Antibody Fv variants against mitochondrial glutaredoxin-2

Target, mitochondrial glutaredoxin-2: MGNSVSTVGLSNDTAANQIQEIISDNCVVIFSKTTCPYCNMAKKLFEDMNINYTAVELDINTNGSQFQDILEQMTGGRTVPRVFVNGTFVGGATDTKRLHEEGKLLPLVHQCQVKGKTQTAM

Starting Fv, numbered sequentially along each chain: VH: QVQLVQSGAEVKKPGSSVKVSCKASGGYFEVSLYSWVRQAPGQGLEYLGYILPLNELTNYNEKFKGRVTITADKSTSTAYMELSSLRSEDTAVYYCARQTQKGYYFWEGFDVWGQGTMVTVSS VL: DVVMTQSPLSLPVTLGQPASISCRSSQSLVSFNGYTSLNWFQQRPGQSPRRLIYKVSNRASGVPDRFSGSGSGTDFTLKISRVEAEDVGVYYCMQSLQGTATFGQGTKLEIK

The predicted pose of the binder on its target:
Amino acid sequence: MGNSVSTVGLSNDTAANQIQEIISDNCVVIFSKTTCPYCNMAKKLFEDMNINYTAVELDINTNGSQFQDILEQMTGGRTVPRVFVNGTFVGGATDTKRLHEEGKLLPLVHQCQVKGKTQTAM
Amino acid sequence: QVQLVQSGAEVKKPGSSVKVSCKASGGYFEVSLYSWVRQAPGQGLEYLGYILPLNELTNYNEKFKGRVTITADKSTSTAYMELSSLRSEDTAVYYCARQTQKGYYFWEGFDVWGQGTMVTVSS
Amino acid sequence: DVVMTQSPLSLPVTLGQPASISCRSSQSLVSFNGYTSLNWFQQRPGQSPRRLIYKVSNRASGVPDRFSGSGSGTDFTLKISRVEAEDVGVYYCMQSLQGTATFGQGTKLEIK
Repeated sequence: MGNSVSTVGLSNDTAANQIQEIISDNCVVIFSKTTCPYCNMAKKLFEDMNINYTAVELDINTNGSQFQDILEQMTGGRTVPRVFVNGTFVGGATDTKRLHEEGKLLPLVHQCQVKGKTQTAM
Repeated sequence: QVQLVQSGAEVKKPGSSVKVSCKASGGYFEVSLYSWVRQAPGQGLEYLGYILPLNELTNYNEKFKGRVTITADKSTSTAYMELSSLRSEDTAVYYCARQTQKGYYFWEGFDVWGQGTMVTVSS
Repeated sequence: DVVMTQSPLSLPVTLGQPASISCRSSQSLVSFNGYTSLNWFQQRPGQSPRRLIYKVSNRASGVPDRFSGSGSGTDFTLKISRVEAEDVGVYYCMQSLQGTATFGQGTKLEIK
């Protein structure tokens, strides 16, 4: 054995609980990748409204691929962005934009957030 | 205020199918989970499954997989539950219920319930 | 699968007296970070169920403060501090994990 080191990832249960905690503790959560144009569209949508959001960048997160697998089980899609408002999945970038245009997005946000701009990468 | 209004009572023969509707009024239809729960006469509550209308994601209780189909029509804000190959033990009141706005795991349970639909299966 | 067991199944109570209903799960309902998905519902005679308590101890809107929930892990309790005539009905606990739900058998509360 000597001084060998093994890499141990999160269990699926622990990763799922982390995702659940993130979407529960933050009003707007965007599971994202830093290079994704649709992710930037979703971020800009909230920024233009002066709404704070928490971005979780799956391409630089150690557990990013595992989070995508769990998000697929939760939401029906593995693609980014995955957007949550007040713990509720509201879709990808196109879905989120459409809900905003239909006047359905802001009422959900107002249940949990005072307007202002803060960006947090996880 | 959200209300869930279900279709009327039905009488069915064994081997047939039934489709119960649940019309939601108020906001949030696409992004809410709509669940179906049944109650046989004098018995407790039994969960059947749910749908997320946004992308038609469904989840079914394994006991009913293969016989239950849950769908949604976003244009009419209506969820549907279809149960096939009916048996006499499927006689029950069928409820639709909405999951609250917080959390994927039904943390806050079902905050709005429909009035129920009696389905009677008799030969 | 998670099995939810309620006791008692029948609970006759004198008006104005306290009532207590137990719910036990076959496995822990506590996630790694402390979230517990345990809810209580009331079904009055001839009516649809309504939510009483969510996340173990939080009262739903419009629920009187004589109703309280407590517990952790696998053991949970619904208490009514002073039973009123309108409290007659069947009480269900429910757990939900990963998008599926399981109910207890129900506890029928009656005024004796």

All structures and outcomes described here are computed predictions, and none has been measured.

Variant 1. Mutation of VH Tyr28 to Ile, in CDR-H1 of the starting design, is predicted to improve binding greatly. The tyrosine rests on target Leu108 and hydrogen-bonds to target Gln111. Isoleucine gives up that bond, keeps Leu108 and adds target Lys104. The Fv also shifts, and the backbone of VH Tyr104 gains a hydrogen bond to target Gln20. A compact aliphatic group probably fits this helical surface better than a phenol ring, although the shift may contribute. This variant becomes the reference, the best design so far and the basis for the next mutation.

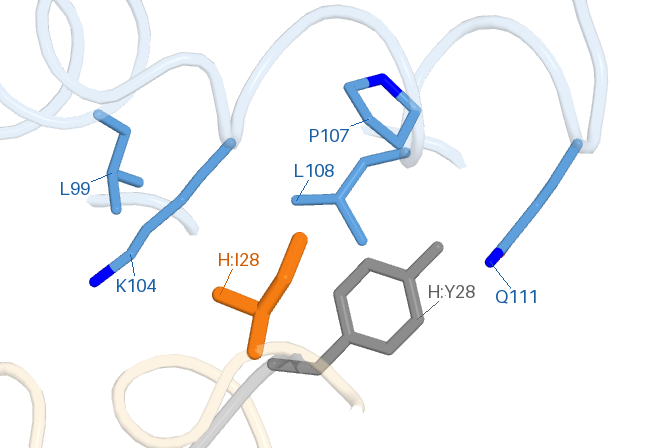
VH Tyr28 to Ile, with the old side chain in gray, the new one in orange and target residues, including Lys104, Leu108 and Gln111, in blue. Dashes in these pictures mark polar contacts in a single prediction; some don't hold up in repeat predictions, and the text doesn't count them.

Variant 2. With VH Glu30 to Gly, predicted affinity decreases sharply. This CDR-H1 glutamate forms a salt bridge with target Lys104, while lying close to the like charge of target Glu102. The glycine variant cannot be placed reliably on the target. Loss of the salt bridge, perhaps with added loop flexibility, seems to outweigh any relief of repulsion. Glutamate is kept.

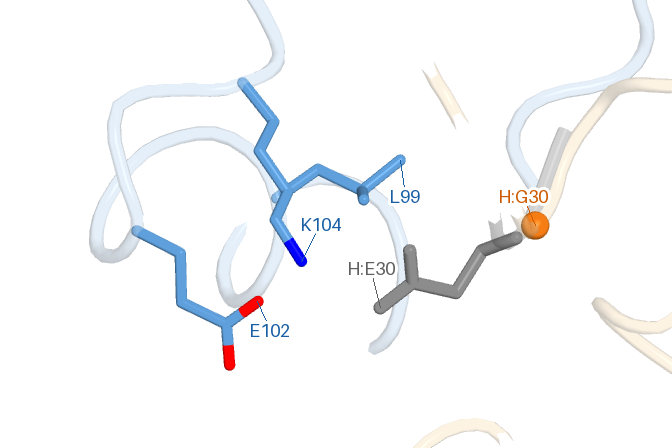
VH Glu30 to Gly, overlaid on the reference pose near target Leu99, Glu102 and Lys104.

Variant 3. VH Val31 to Phe comes out far behind in the prediction. Valine, also in CDR-H1, sits against Thr88 on a target strand, whereas phenylalanine yields no dependable model of the complex. The ring is plausibly too large for the space between loop and strand. The reference is unchanged.

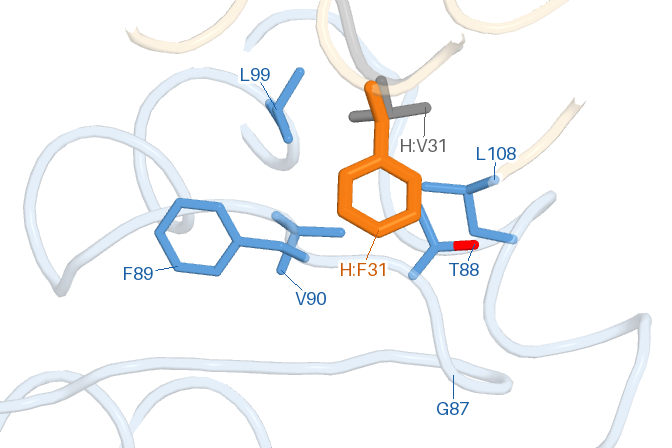
VH Val31 to Phe, overlaid on the reference pose near target Thr88, Val90 and Leu108.

Variant 4. VH Tyr104 to Gln, in CDR-H3, is inferior by the score. The tyrosine lies against target Ala16 and Met74, and its backbone hydrogen-bonds to target Gln20. Glutamine holds no consistent contact, and the Fv moves: VH Glu30 meets target Leu99, while VL Phe32 exchanges target Asn17 for Ala16. A flexible amide appears to be a poor substitute for a ring that covers nonpolar side chains, and tyrosine stays.

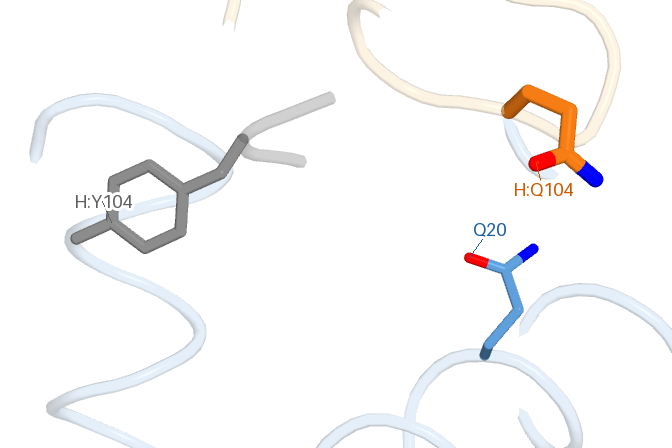
VH Tyr104 to Gln near target Gln20, with the reference overlaid on the variant's pose.

Variant 5. Mutation of VH Leu54 to Tyr is predicted to impair binding severely. From CDR-H2, the leucine nestles against target Phe89 and Val90 on a strand and Asp95 on a helix. With tyrosine, the position of the Fv becomes uncertain, which suggests that this site cannot accommodate a longer, rigid side chain. Leucine is retained.

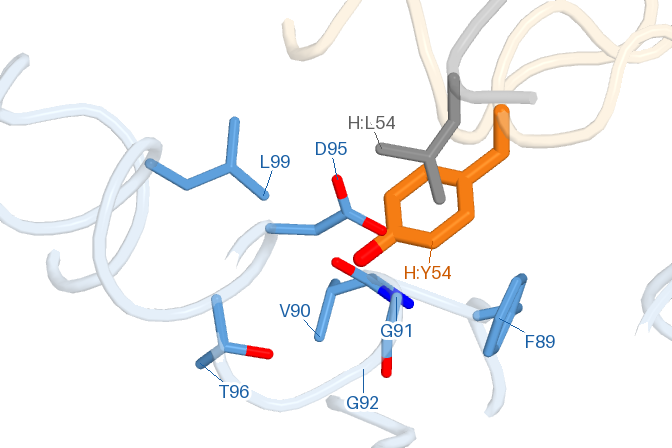
VH Leu54 to Tyr, overlaid on the reference pose near target Phe89, Val90 and Asp95.

Variant 6. Predicted affinity decreases with VL Asn33 to Thr, in CDR-L1. Asparagine only grazes target Asn17 and Gln20, whereas threonine settles against target Ala16 and Ile70. VL Phe32 also reaches Ile70, and VH Glu30 gains packing with target Leu99 and Lys104. However, VH Tyr104 loses its backbone hydrogen bond to target Gln20, and VL Phe32 leaves target Asn17. The added packing apparently fails to repay these losses, so asparagine remains.

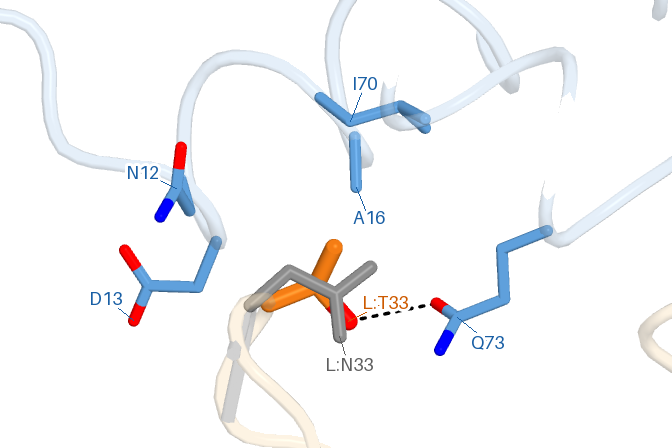
VL Asn33 to Thr near target Ala16 and Ile70, with the reference overlaid on the variant's pose.

Variant 7. VH Val31 to Ile comes out about level with the reference in the prediction. Isoleucine preserves the contact with target Thr88 and extends to target Leu108. Elsewhere, VH Glu30 meets target Leu99, VH Tyr104 meets target Ile70, and VH Gln101 hydrogen-bonds to the backbone of target Met74. These additions bring no clear benefit, and valine is kept. Taken with variant 3, the result suggests room for an extra methylene group but not for a phenyl ring.

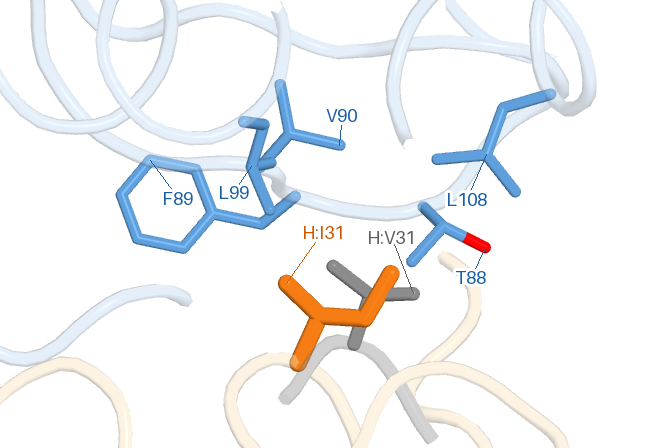
VH Val31 to Ile beside target Thr88, Val90 and Leu108.

Variant 8. VL Ser31 to Leu is superior by the score. Neither residue at this CDR-L1 position makes a persistent contact with the target, but the adjacent VL Phe32 gains one with target Asp13. An indirect effect on the loop's shape is possible, though the contacts do not establish a cause. The mutation joins VH Ile28 in the reference.

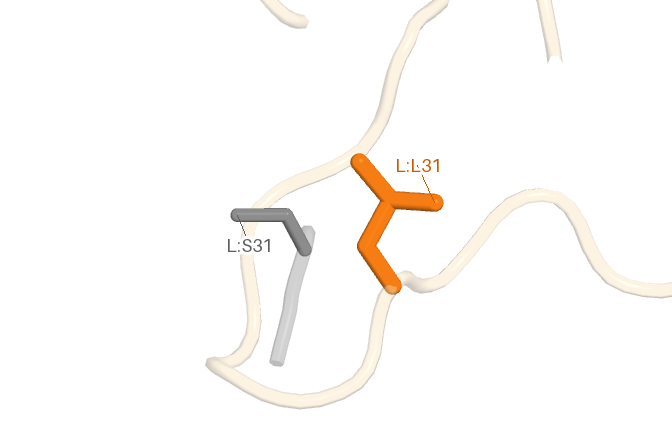
VL Ser31 to Leu, with no target residue near enough to be drawn.

Variant 9. A large decrease in predicted affinity follows VH Ile28 to Gln. Isoleucine lies against target Lys104 and Leu108, and the glutamine variant has no well-defined binding mode. Both isoleucine and the original tyrosine offer Leu108 a substantial nonpolar surface, which the polar glutamine probably cannot match. Isoleucine stays.

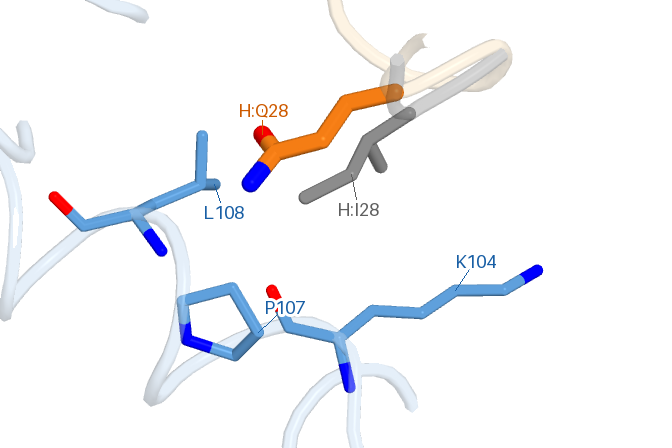
VH Ile28 to Gln, overlaid on the reference pose near target Lys104, Pro107 and Leu108.

Variant 10. VH Leu54 to Tyr, now in the presence of VL Leu31, is far inferior by the score. In the reference, VH Leu54 still contacts target Phe89, Val90 and Asp95, and tyrosine again leaves the complex poorly defined. The VL mutation evidently does not ease the constraint at this CDR-H2 position, and the reference stands.

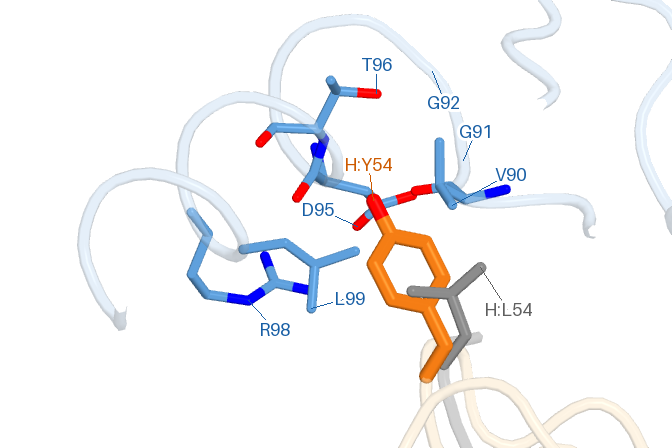
VH Leu54 to Tyr, overlaid on the reference pose near target Val90, Asp95 and Leu99.

Variant 11. VH Leu54 to Trp falls far behind in the prediction. No reliable arrangement replaces the fit of leucine against target Phe89, Val90 and Asp95. Because tryptophan is largely hydrophobic, the result points to size and shape as limits here, beyond any effect of the tyrosine hydroxyl. The mutation is not carried forward.

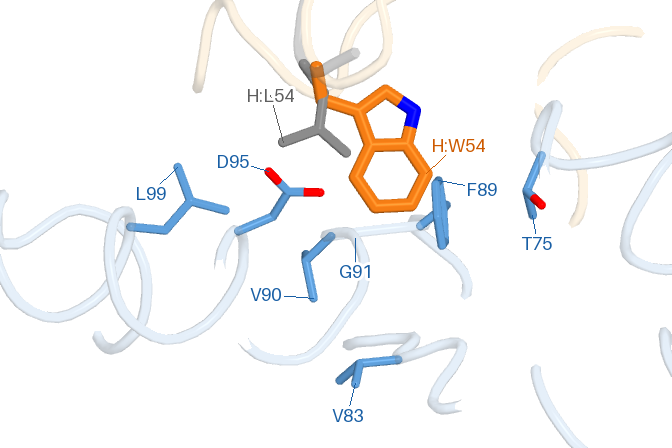
VH Leu54 to Trp, overlaid on the reference pose near target Phe89, Val90 and Asp95.

Variant 12. With VH Leu52 to Arg, in CDR-H2, predicted affinity increases. Leucine makes only marginal contact with target Phe89. Arginine lies against that ring and hydrogen-bonds to the backbone of target Met74 and Thr75, while VH Lys102 gains contact with target Gly87. Met74 and Thr75 end a helix, where free carbonyl groups typically suit a positively charged donor, and this probably accounts for the gain. VH Arg52 enters the reference.

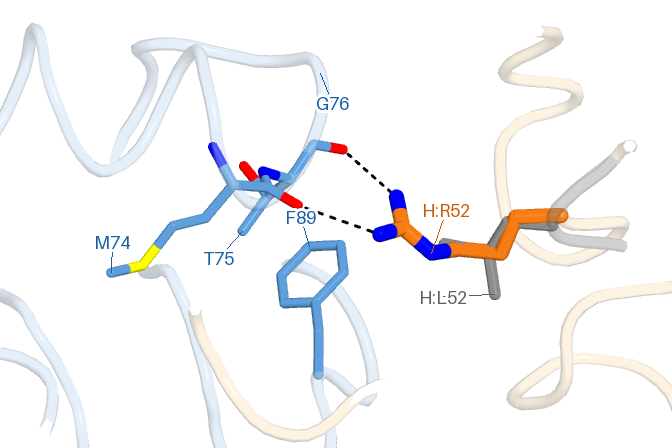
VH Leu52 to Arg beside target Met74, Thr75, Gly76 and Phe89.

Variant 13. VH Trp107 to Phe leaves predicted binding essentially unchanged. Neither ring at this CDR-H3 position engages the target consistently, which probably explains why the exchange matters little. The reference keeps tryptophan.

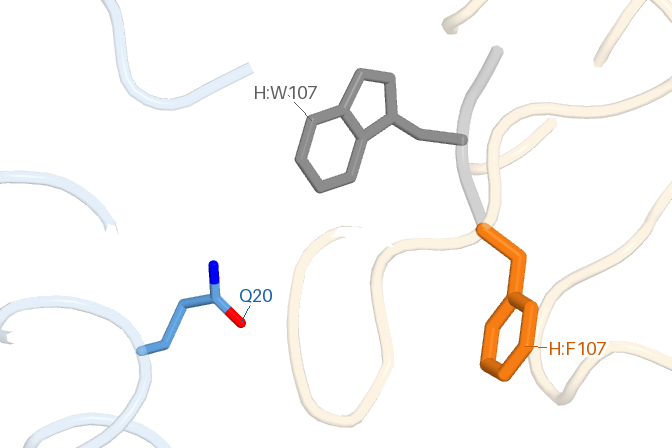
VH Trp107 to Phe, shown with target Gln20.

Variant 14. Mutation of VH Leu54 to Arg is predicted to impair binding strongly. Leucine fits against target Phe89, Val90 and Asp95, but the arginine variant cannot be positioned with confidence. Although Asp95 offers an opposite charge, a long, charged side chain seems ill suited to this partly nonpolar site. Leucine remains.

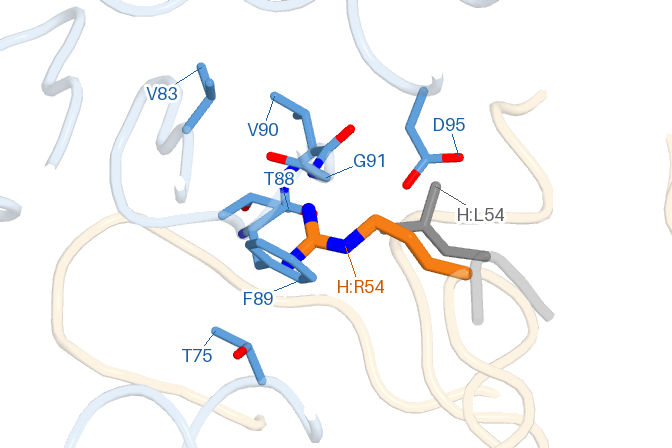
VH Leu54 to Arg, overlaid on the reference pose near target Phe89, Val90 and Asp95.

Variant 15. VH Arg52 to Thr is markedly inferior by the score. Threonine has no lasting contact with the target, so the hydrogen bonds to the backbone of target Met74 and Thr75 disappear, along with the packing against Phe89. VH Lys102 also loses target Gly87. Threonine can donate a hydrogen bond but is presumably too short to reach the helix end. Arginine is retained.

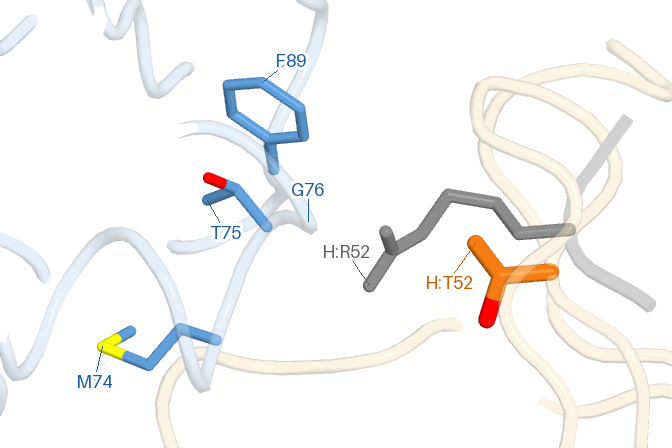
VH Arg52 to Thr beside target Met74, Thr75, Gly76 and Phe89.

Variant 16. Predicted affinity decreases steeply with VH Tyr104 to Asp. In the current reference, tyrosine covers target Ala16, Ile70 and Met74 and hydrogen-bonds to target Gln73, while its backbone bonds to target Gln20. Aspartate gives no trustworthy model of the complex. Like glutamine it removes the ring, and placing a charge by a nonpolar patch may explain its larger penalty. The reference is unchanged.

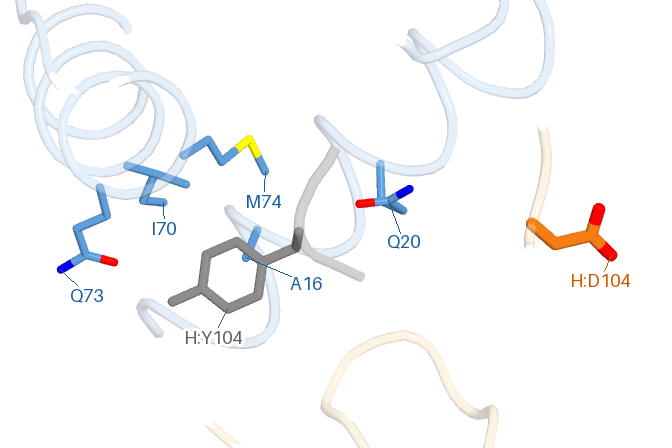
VH Tyr104 to Asp, overlaid on the reference pose near target Ala16, Gln20, Ile70, Gln73 and Met74.

The best design of the series is variant 12, which combines VH Tyr28 to Ile, VL Ser31 to Leu and VH Leu52 to Arg. It comes out far ahead of the starting Fv in the prediction, and its interface is modelled with confidence.

Final Fv: VH: QVQLVQSGAEVKKPGSSVKVSCKASGGIFEVSLYSWVRQAPGQGLEYLGYIRPLNELTNYNEKFKGRVTITADKSTSTAYMELSSLRSEDTAVYYCARQTQKGYYFWEGFDVWGQGTMVTVSS VL: DVVMTQSPLSLPVTLGQPASISCRSSQSLVLFNGYTSLNWFQQRPGQSPRRLIYKVSNRASGVPDRFSGSGSGTDFTLKISRVEAEDVGVYYCMQSLQGTATFGQGTKLEIK

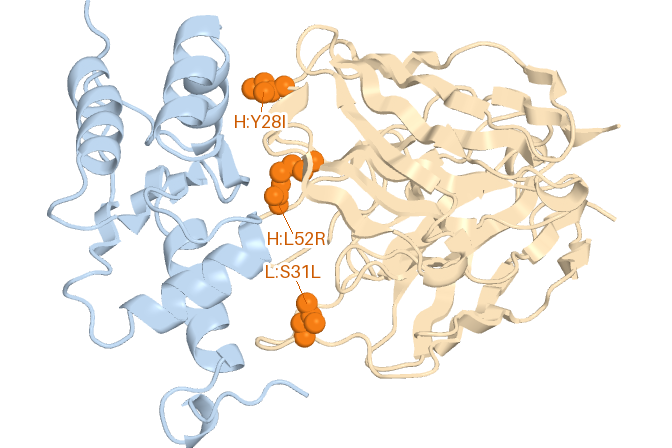
The final complex, with the target in pale blue, the Fv in pale orange and the side chains that differ from the start as orange spheres.

The predictions favor an interface carried mainly by VH. They prefer a compact hydrophobic residue at VH 28 against target Lys104 and Leu108, glutamate at VH 30 to pair with that lysine, and valine or isoleucine at VH 31 against target Thr88. In CDR-H2, they favor arginine at VH 52, long enough to reach the backbone of target Met74 and Thr75, and leucine at VH 54 against target Phe89, Val90 and Asp95. In CDR-H3, tyrosine at VH 104 suits the patch formed by target Ala16, Ile70 and Met74. Hydrogen bonds from VH Asn55 and Gly103 to the target backbone support the modelled interface, although neither position is varied. In VL, Phe32 and Asn33 meet the target around Asn17, and leucine is preferred to serine at position 31 for reasons that remain unclear.

The predictions disfavor aromatic residues or arginine at VH 54, phenylalanine at VH 31, glycine at VH 30, glutamine at VH 28, a short side chain at VH 52, and glutamine or aspartate at VH 104. They also weigh against added packing that comes at the expense of an existing backbone hydrogen bond, as with threonine at VL 33.